The target, protein archease from a eukaryote: MFIGGDTLEEAFEQVAMSMFGYMTEIDKVDILMSQDIEADGHDMLSLLFHFLDEFLYVFSAEPYFIAKKVKILSFDRENFKIKARGYGEIFDLDKHPQGTEVKAITYSNMQVHENEDKCELFVIIDI
The starting binder, a nanobody: QVQLQESGGGLVQPGGSLRLSCAASGTILADNNMGWYRQAPGKERELVASIRRRGSTLYAESVEGRFTISRDNVKNTLYLQMNSLKPEDTAMYYCRDETEKSWGQGTQVTVSS

Backbone model:
């Protein structure tokens, strides 16, 4: 996955949405529930890894939540901590077509580039 | 064998509050994903709130900001704090261990003037 944004928060939100877009047709997901997640790391790469891994976990374990929209509620850049909220619903095979299985987030070639006017993320997911 | 016993339901006026409890035995709640479901007469059972093993929480939009799921790992008890109750919240409320796929017997919540 390669994702850009005007800010690091926007880039993180968009890369999470890109991951969910592999799992199903996002147009068929309604916003009926919200899922909070917290992630922390020791540097920006580990923070990105854990942020994506938390969203993968809530999809992969009961009750199987899938997000249509992700919003970061707080981004502590000094301590590498994120609080975020996914808006969506419980994944239901009768409603949501099963897309590509995301097995894991990887550190392989993971990159975070932050410039004055844009941020770019590169993440390889194991499918 | 997992046993889940809900309590704390009752009759309350609109705008009131209740705290539901779910005492667990035969399992350790801290290791499991847990949830509260509700079923109104003539309707399907629906997920209201969930707390995952790692502590992250999920809420139905209809209860967001009004209900809070929590657990006490020492007492091995799951809670649902229900504030600003509405007549639409009237239902039988069930505790579920999502990991063990076990249900409690339910506790009735009735919100009526």
């Amino acid at each position: 996955m390669f994702i850009g944004g005007d800010t690091l928060e926007e880039a993180f939100e968009q890369v999470a949405m890109s991951m969910f877009g592999y799992m199903t047709e996002i147009d068929k997901v309604d916003i009926l529930m919200s899922q909070d997640i917290e992630a922390d790391g020791h540097d920006m790469l580990s923070l990105l890894f854990h942020f994506l891994d938390e969203f993968l976990y809530v999809f992969s374990a009961e009750p199987y939540f899938i997000a249509k929209k992700v919003k970061i509620l707080s981004f502590d850049r000094e301590n590498f901590k994120i609080k975020a909220r996914g808006y969506g619903e419980i994944f239901d095979l009768d409603k949501h077509p099963q897309g590509t299985e995301v097995k894991a987030i990887t550190y392989s070639n993971m990159q975070v580039h932050e410039n004055e006017d844009k941020c770019e993320l590169f993440v390889i997911i194991d499918i | 064998q997992v046993q889940l016993q809900e309590s704390g339901g009752g009759l309350v006026q609109p705008g009131g509050s209740l705290r539901l409890s779910c005492a667990a035995s035969g399992t350790i709640l801290a290791d499991n994903n847990m949830g509260w479901y509700r079923q109104a007469p003539g309707k399907e059972r629906e997920l209201v709130a969930s707390i995952r093993r790692r502590g992250s929480t999920l809420y139905a939009e209809s209860v967001e900001g009004r209900f809070t799921i929590s657990r006490d790992n020492v007492k091995n008890t799951l809670y649902l704090q229900m504030n600003s109750l509405k007549p639409e919240d009237t239902a039988m409320y069930y505790c579920r261990d999502e990991t063990e796929k076990s249900w409690g017997q339910g506790t009735q919540v009735t919100v009526s003037s």

Every structure and every effect on binding described here came from a computer model's prediction, not from a laboratory measurement. Numbering simply counts along each chain as shown, so the nanobody positions will not match the usual antibody schemes.

The site on the target combined a strand running from Met33 to Asp40, a helical stretch containing Glu54, Tyr57 and Val58, and a loop from Ala61 to Tyr64. Phe65, Arg85 and Ile90 lay close by. It offered greasy surface (Met33, Ile37, Val58, Pro63, Phe65, Ile90) alongside several acidic side chains (Asp36, Glu38, Asp40, Glu54, Glu62).

The nanobody met this surface mostly with its second binding loop, CDR2, and the framework strand that follows. There, strand paired with strand: the backbones of the binder's Thr57, Tyr59 and Glu61 hydrogen-bonded to the backbones of the target's Asp36, Ser34 and Leu32. Asn33 in CDR1 hydrogen-bonded to the backbone of Glu62, and the framework residue Leu47 rested against Met33, Pro63 and Ile90. CDR3 approached the target near Glu62. In each round, one mutation was made to the current lead, which at the outset was the starting binder itself.

Round 1 took the mutant leucine 58 to proline; target binding was predicted to be greatly diminished, and the starting binder remained the current lead. Leu58 sat in CDR2, in the middle of the paired strand, with its side chain against the target's Met33, Gln35 and Phe65. The model could not place the proline variant with confidence, so its new contacts are unknown. A likely reason is that proline lacks the backbone N–H a paired strand relies on, and its rigid ring fits poorly there.

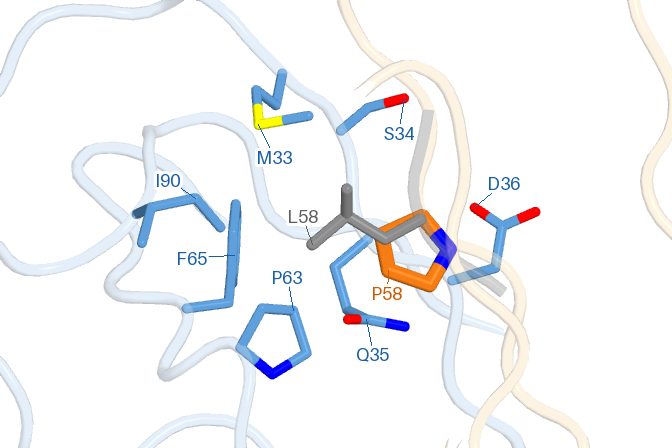
Leucine 58 to proline, laid onto the earlier design's pose, with the old side chain in gray, the new one in orange and target residues including Met33, Gln35 and Phe65 in blue. These views use one predicted model apiece and draw its polar contacts as dashes; some don't hold up in repeat predictions, and the text doesn't count them.

In round 2 the mutation was leucine 58 to arginine, which was predicted to weaken binding severely; the current lead did not change. The leucine had been filling a largely greasy spot between Met33, Gln35 and Phe65. Once more the model gave no trustworthy placement. Arginine is long and charged, and burying that charge beside Met33 and Phe65 would probably be costly.

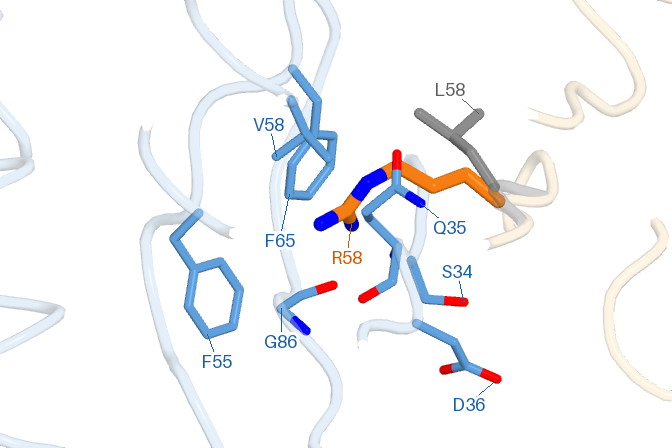
Leucine 58 to arginine, laid onto the earlier design's pose, near the target's Gln35, Val58 and Phe65.

Round 3 moved two positions back along CDR2. Carrying serine 56 to arginine, the binder was predicted to bind far worse than the current lead, which was kept. Ser56 was small and only grazed the target's Gln35, Asp36 and Val58. With acidic Asp36 so near, a positive charge might have been expected to help, yet the model found no pose it trusted. The old contacts do not explain the size of the loss; arginine's bulk is one possible cause.

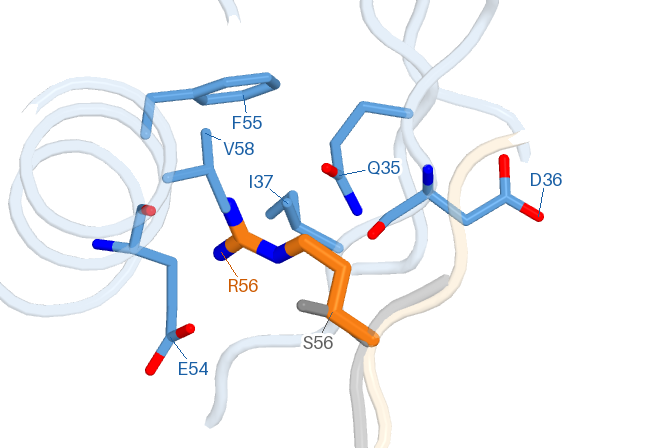
Serine 56 to arginine, laid onto the earlier design's pose, near the target's Asp36, Ile37, Glu54 and Val58.

Round 4 turned to CDR3 with the mutant glutamate 98 to lysine; target binding was predicted to be greatly diminished, and the lead stayed as it was. Glu98 sat close to the target's Glu62, two negative charges side by side. Lysine reversed the binder's charge, which on paper should have turned repulsion into attraction. The model nevertheless returned no reliable pose, and the contacts do not say why.

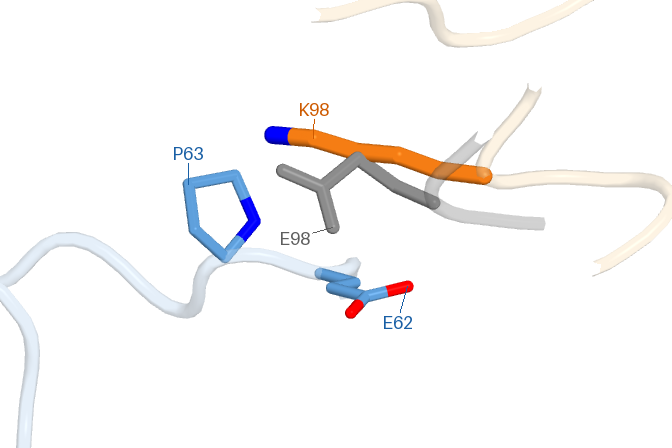
Glutamate 98 to lysine, near the target's Glu62 and Pro63.

In round 5 the mutation was lysine 101 to tyrosine, which was predicted to have almost no effect on binding, so the current lead was retained. Lys101, also in CDR3, had only brushed the target's Glu62. Tyrosine rested against that same residue more fully, but it gave up a positive charge facing a negative one. Those two changes may roughly have cancelled.

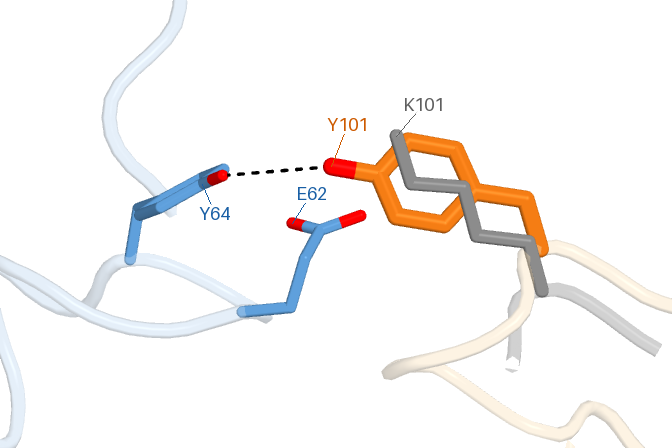
Lysine 101 to tyrosine, near the target's Glu62 and Tyr64.

Round 6 altered a central CDR2 residue. Carrying arginine 52 to tyrosine, the binder was predicted to bind better than the current lead, and it became the new lead. Arg52 had hydrogen-bonded to the side chain of Gln35 and to the backbones of Val58, Ala61 and Glu62, while lying against Tyr57, Val58 and Pro63. Tyrosine kept only the hydrogen bond to the backbone of Val58, but it touched Gln35, Tyr57, Val58, Ala61, Glu62 and Pro63. Elsewhere, the binder's Glu64 lost its hydrogen bond to Ser34. The aromatic ring probably suited this mostly uncharged patch, repaying the lost hydrogen bonds with broader contact.

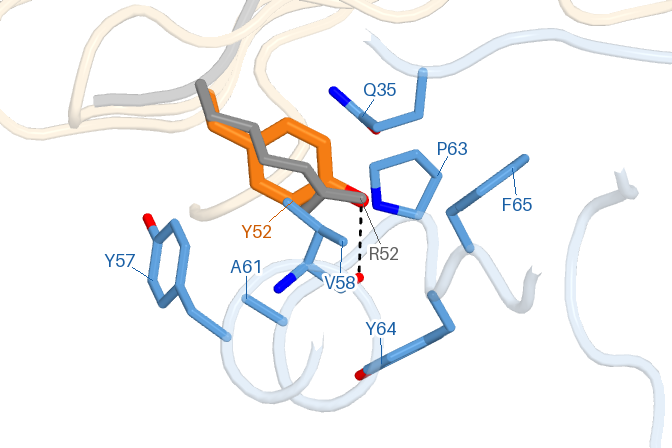
Arginine 52 to tyrosine, near the target's Tyr57, Val58, Ala61 and Pro63.

Round 7 examined the mutant leucine 58 to aspartate; target binding was predicted to be greatly diminished, and the lead with Tyr52 was kept. The leucine still lay against Met33, Gln35 and Phe65. No confident placement came back for the aspartate. It is shorter than leucine and negatively charged, so it would probably leave the greasy contacts unfilled while putting a charge where little could balance it.

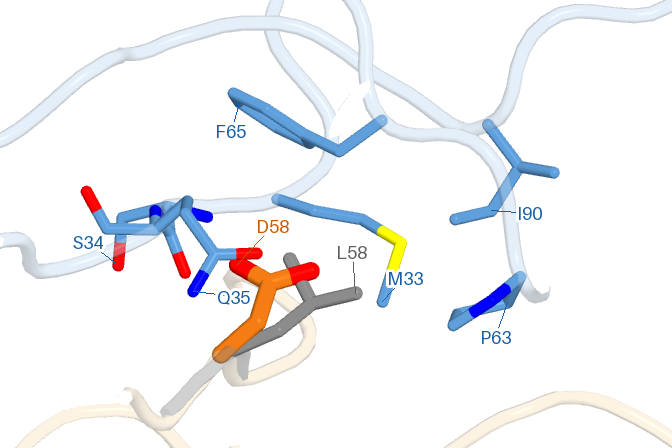
Leucine 58 to aspartate, laid onto the earlier design's pose, near the target's Met33, Gln35, Phe65 and Ile90.

In round 8 the mutation was arginine 53 to leucine, which was predicted to have little or no effect on binding; the lead was unchanged. In this lead, Arg53 of CDR2 reached the target only at its edge, lightly touching Tyr57. Leucine touched the same residue just as lightly. A side chain doing so little could probably be exchanged at little cost.

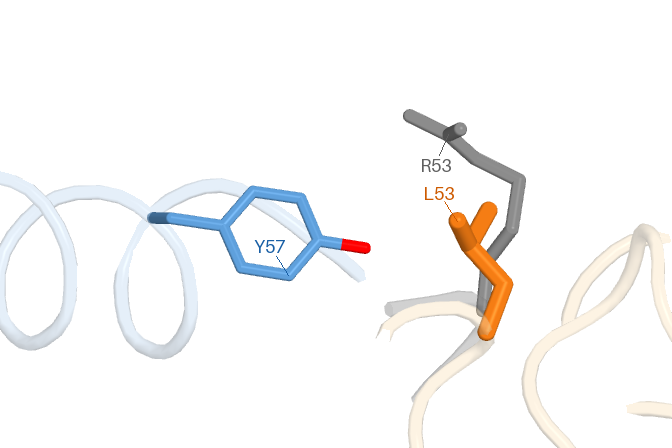
Arginine 53 to leucine, near the target's Tyr57.

Round 9 returned to CDR3. Carrying glutamate 98 to alanine, the binder was predicted to bind better than the current lead, and the mutation was carried forward. Glu98 had been pressed against the target's Glu62, like charge to like charge. Alanine still touched Glu62 but brought no charge of its own. Relief from that repulsion is the likely reason.

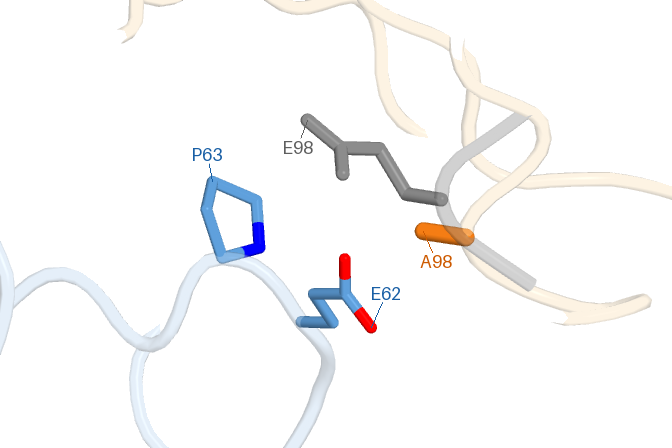
Glutamate 98 to alanine, near the target's Glu62 and Pro63.

Round 10 tried the mutant serine 50 to threonine; target binding was predicted to be about preserved, and the lead stayed in place. Ser50, at the start of CDR2, lay against the target's Pro63, and threonine did the same. Nearby, Tyr52 exchanged its hydrogen bond to the backbone of Val58 for one to Gln35. One extra methyl group probably changed too little to matter.

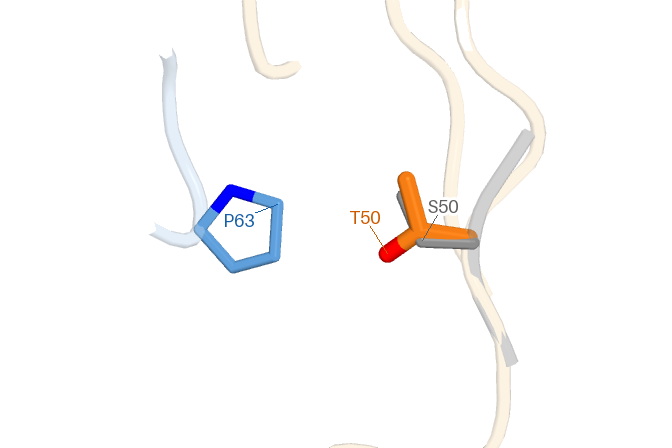
Serine 50 to threonine, near the target's Pro63.

In round 11 the mutation was alanine 98 to arginine, which was predicted to weaken binding severely, so alanine was kept. This time the model did show the new contacts. Arg98 formed a salt bridge with the target's Glu62 and also touched Pro63, while Tyr52 gained contact with Glu62. In exchange, the binder's Arg96 and Lys101 both lost their own salt bridges with Glu62, and Ser50 lost its contact with Pro63. Glu62 was already served by two positive residues, so a third probably competed with them rather than adding to them.

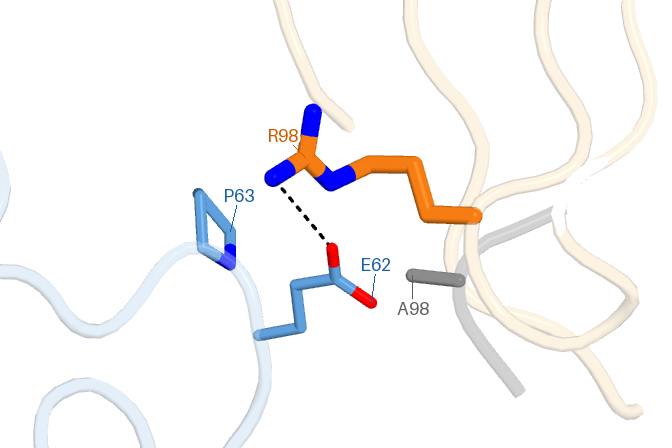
Alanine 98 to arginine, near the target's Glu62 and Pro63.

Round 12 went back to the middle of the strand. Carrying leucine 58 to tryptophan, the binder was predicted to bind far worse than the current lead, which was retained. Leucine had been in contact with Met33, Gln35 and Phe65. Tryptophan is greasy too, but much larger, and the model could not settle on a pose. The space here is probably too tight for so big a ring system.

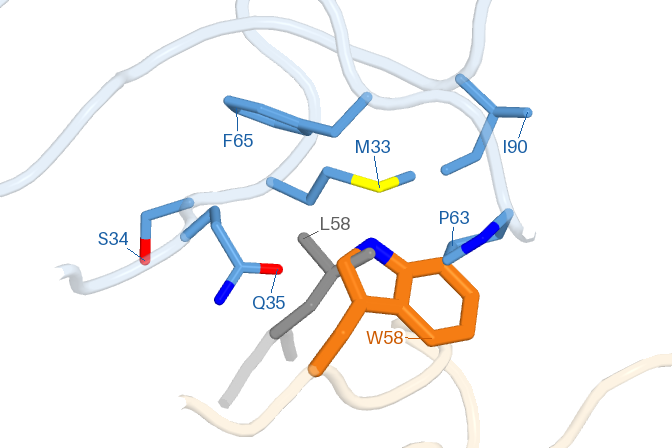
Leucine 58 to tryptophan, near the target's Met33, Gln35, Phe65 and Ile90.

Round 13 used the mutant leucine 58 to valine; target binding was predicted to be diminished, plainly though not drastically, and leucine stayed. Valine touched the same three residues, Met33, Gln35 and Phe65. Around it, the backbone of Thr57 lost its hydrogen bond to Gln35, and Tyr52 left Gln35 for Glu62 and the backbone of Ala61. Arg54 gained contact with Glu54. Being smaller, valine probably filled the spot less completely.

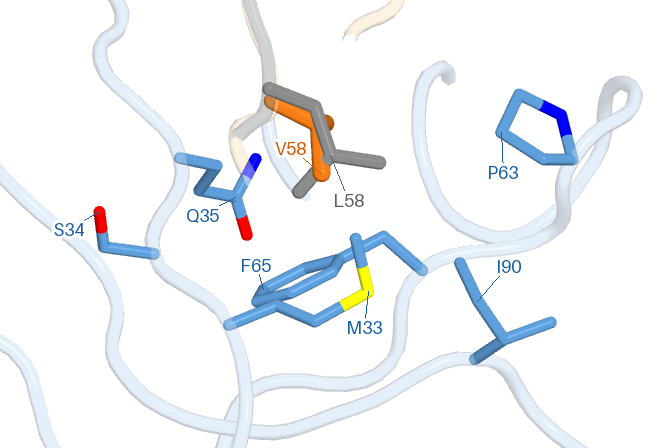
Leucine 58 to valine, near the target's Met33, Gln35, Pro63 and Phe65.

In round 14 the mutation was serine 56 to methionine, which was predicted to improve binding, and it became part of the new lead. Ser56 had barely met the target at Gln35, Asp36, Ile37 and Val58. Methionine lay firmly against Ile37, Glu38 and Glu54. The neighbors shifted as well: Tyr52 hydrogen-bonded to Glu54, Arg53 formed a salt bridge with Glu54, and Arg54 hydrogen-bonded to the backbone of Glu38. Some contacts were given up, namely Ser50 with Pro63, and Tyr52 with Gln35 and the backbone of Val58. Methionine's long, uncharged side chain probably found useful greasy contact at Ile37.

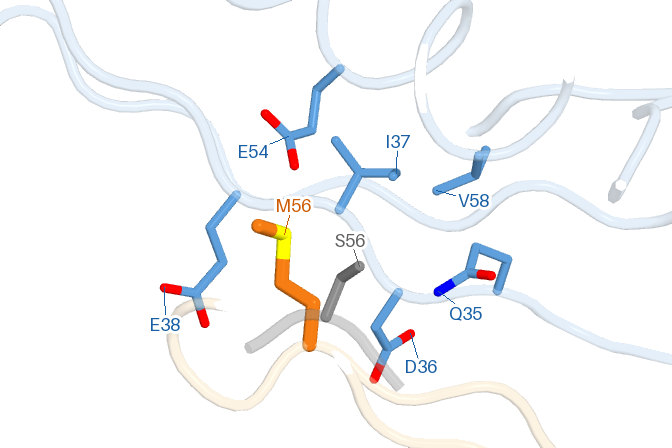
Serine 56 to methionine, near the target's Ile37, Glu38 and Glu54.

Round 15 tested the same position again. Carrying methionine 56 to asparagine, the binder was predicted to bind worse than the current lead, so methionine was kept. Asparagine still touched Ile37 and hydrogen-bonded to Glu54, but the contact with Glu38 was gone. Tyr52 and Arg53 lost their links to Glu54, and Asn33 lost its hydrogen bond to the backbone of Glu62. Ser50 and Tyr52 recovered the contacts given up in the previous round. The single new hydrogen bond probably did not make up for the lost greasy contact and the lost salt bridge.

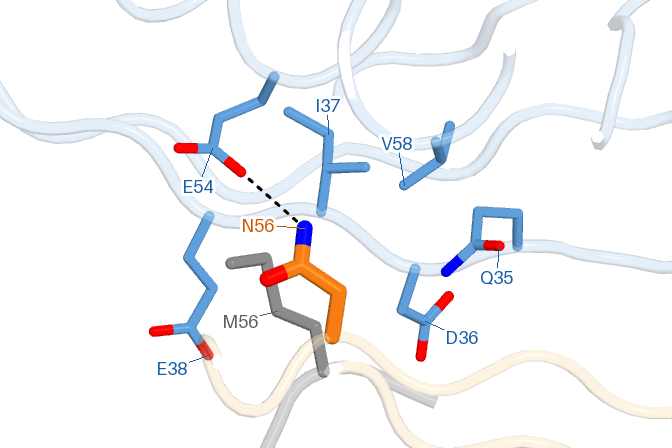
Methionine 56 to asparagine, near the target's Ile37, Glu38 and Glu54.

Round 16 took the mutant methionine 56 to alanine; target binding was predicted to be diminished, and the lead did not change. Alanine only skimmed Gln35 and Asp36, leaving Ile37, Glu38 and Glu54 behind. Tyr52 again lost its hydrogen bond to Glu54, and Arg53 lost both its salt bridge there and its contact with Tyr57. Ser50 and Tyr52 regained contact with Pro63, and Tyr52 its hydrogen bond to the backbone of Val58. Alanine is probably just too short to reach what methionine reached.

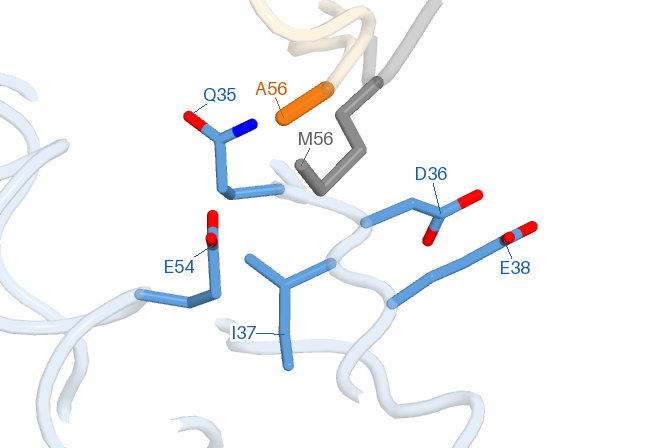
Methionine 56 to alanine, near the target's Gln35, Ile37, Glu38 and Glu54.

In round 17 the mutation was tyrosine 52 to asparagine, which was predicted to have about no effect on binding, and the tyrosine version remained the lead. That is surprising from the contacts. Tyr52 had hydrogen-bonded to Glu54 and lain against Glu54, Tyr57 and Val58, whereas asparagine touched only Tyr57. Arg53 lost its salt bridge with Glu54. Arg54 exchanged its links to Asp40 and the backbone of Glu38 for a salt bridge with the target's Asp53 and contact with Tyr57. That rearrangement may have compensated, but the contacts do not settle the matter.

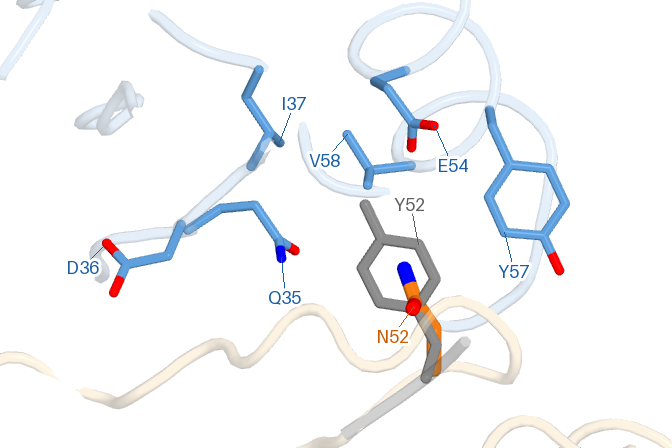
Tyrosine 52 to asparagine, near the target's Glu54, Tyr57 and Val58.

Round 18 enlarged the same side chain. Carrying tyrosine 52 to tryptophan, the binder was predicted to bind far worse than the current lead, which was kept. Tryptophan made many contacts of its own: it touched Tyr57, Val58, Glu62, Pro63 and Phe65, and hydrogen-bonded to the backbones of Ala61 and Glu62. But Asn33 lost its hydrogen bond to the backbone of Glu62, and Arg53 lost its salt bridge with Glu54 and its contact with Tyr57. The larger ring probably displaced its neighbors, though the listed contacts alone hardly account for so large a drop.

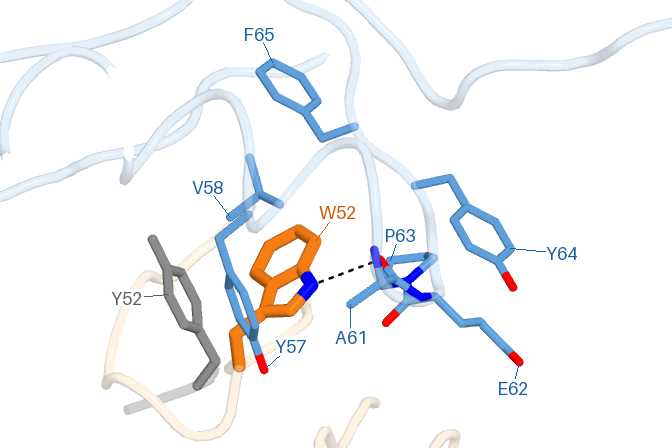
Tyrosine 52 to tryptophan, near the target's Tyr57, Val58, Glu62, Pro63 and Phe65.

Round 19 repeated an earlier substitution in a changed setting, with the mutant arginine 53 to leucine; target binding was predicted to be diminished, and arginine was retained. Before methionine 56 was present, this exchange had made little difference. Now Arg53 held a salt bridge with Glu54 and lay against Tyr57, and leucine kept only a light touch on Tyr57. Tyr52 also lost its hydrogen bond to Glu54, Arg54 its hydrogen bond to the backbone of Glu38, and Asn33 its hydrogen bond to the backbone of Glu62. An uncharged side chain cannot replace a salt bridge, which is probably the main loss.

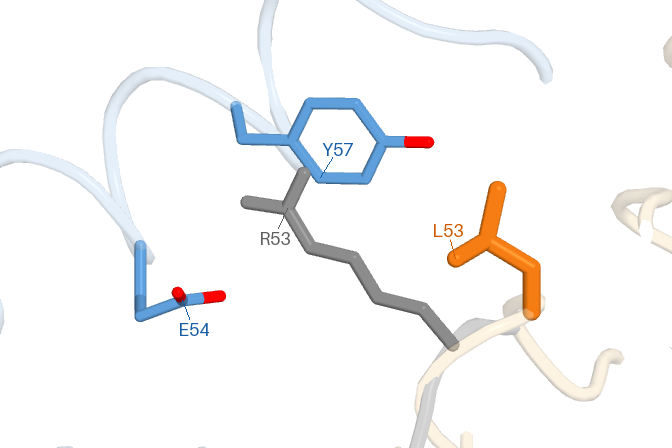
Arginine 53 to leucine, near the target's Glu54 and Tyr57.

The best design overall was therefore the lead from round 14, which differs from the starting binder by arginine 52 to tyrosine, glutamate 98 to alanine and serine 56 to methionine. It was predicted to bind far better than the start, and the model was confident in its interface.

The best design: QVQLQESGGGLVQPGGSLRLSCAASGTILADNNMGWYRQAPGKERELVASIYRRGMTLYAESVEGRFTISRDNVKNTLYLQMNSLKPEDTAMYYCRDATEKSWGQGTQVTVSS

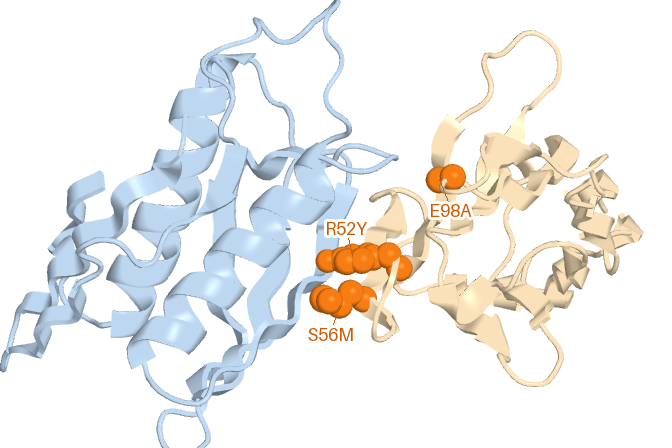
The whole final complex, with the target in pale blue, the binder in pale orange, and the side chains at positions 52, 56 and 98 that differ from the start as orange spheres.

What this target wants from a binder, as far as the predictions go, is a well-paired CDR2 strand with side chains of the right size on either side of it. Position 58 was the least forgiving. The predictions favor leucine against Met33, Gln35 and Phe65: valine was worse, and proline, arginine, aspartate and tryptophan were all far worse. The lesson is to keep a medium-sized greasy residue there and to avoid charge, bulk and proline.

Position 56 favors a long, uncharged side chain that can reach Ile37. Methionine outranked serine, asparagine and alanine, and arginine did badly when tried in the starting binder. Position 52 is harder to summarize. Tyrosine improved on arginine, tryptophan was far worse than tyrosine, and asparagine came out about level with it. Moderate size seems safer than great bulk, but an aromatic ring is not clearly required.

Around the acidic residues, placement of charge mattered more than its amount. Position 53 favors arginine when methionine 56 is present and a salt bridge with Glu54 forms; without methionine, leucine did equally well. Near Glu62, position 98 favors small, neutral alanine. Glutamate there was worse, and lysine and arginine were far worse, even though arginine did pair with Glu62. In the final design, Arg96 and Lys101 supply the positive charge to Glu62 instead. Neither was changed in that setting, so their importance is inferred, not tested. Position 50 accepted serine or threonine, and position 101 accepted lysine or tyrosine in the starting binder.

Asn33, Leu47, Arg54, Thr57, Tyr59, Glu61 and Glu64 also meet the target in the final model but were never varied. Keeping them is the cautious choice, not a demonstrated need. The broader habit worth learning is to ask what a new side chain does to its neighbors: several mutations gained contacts of their own and were still predicted to bind worse.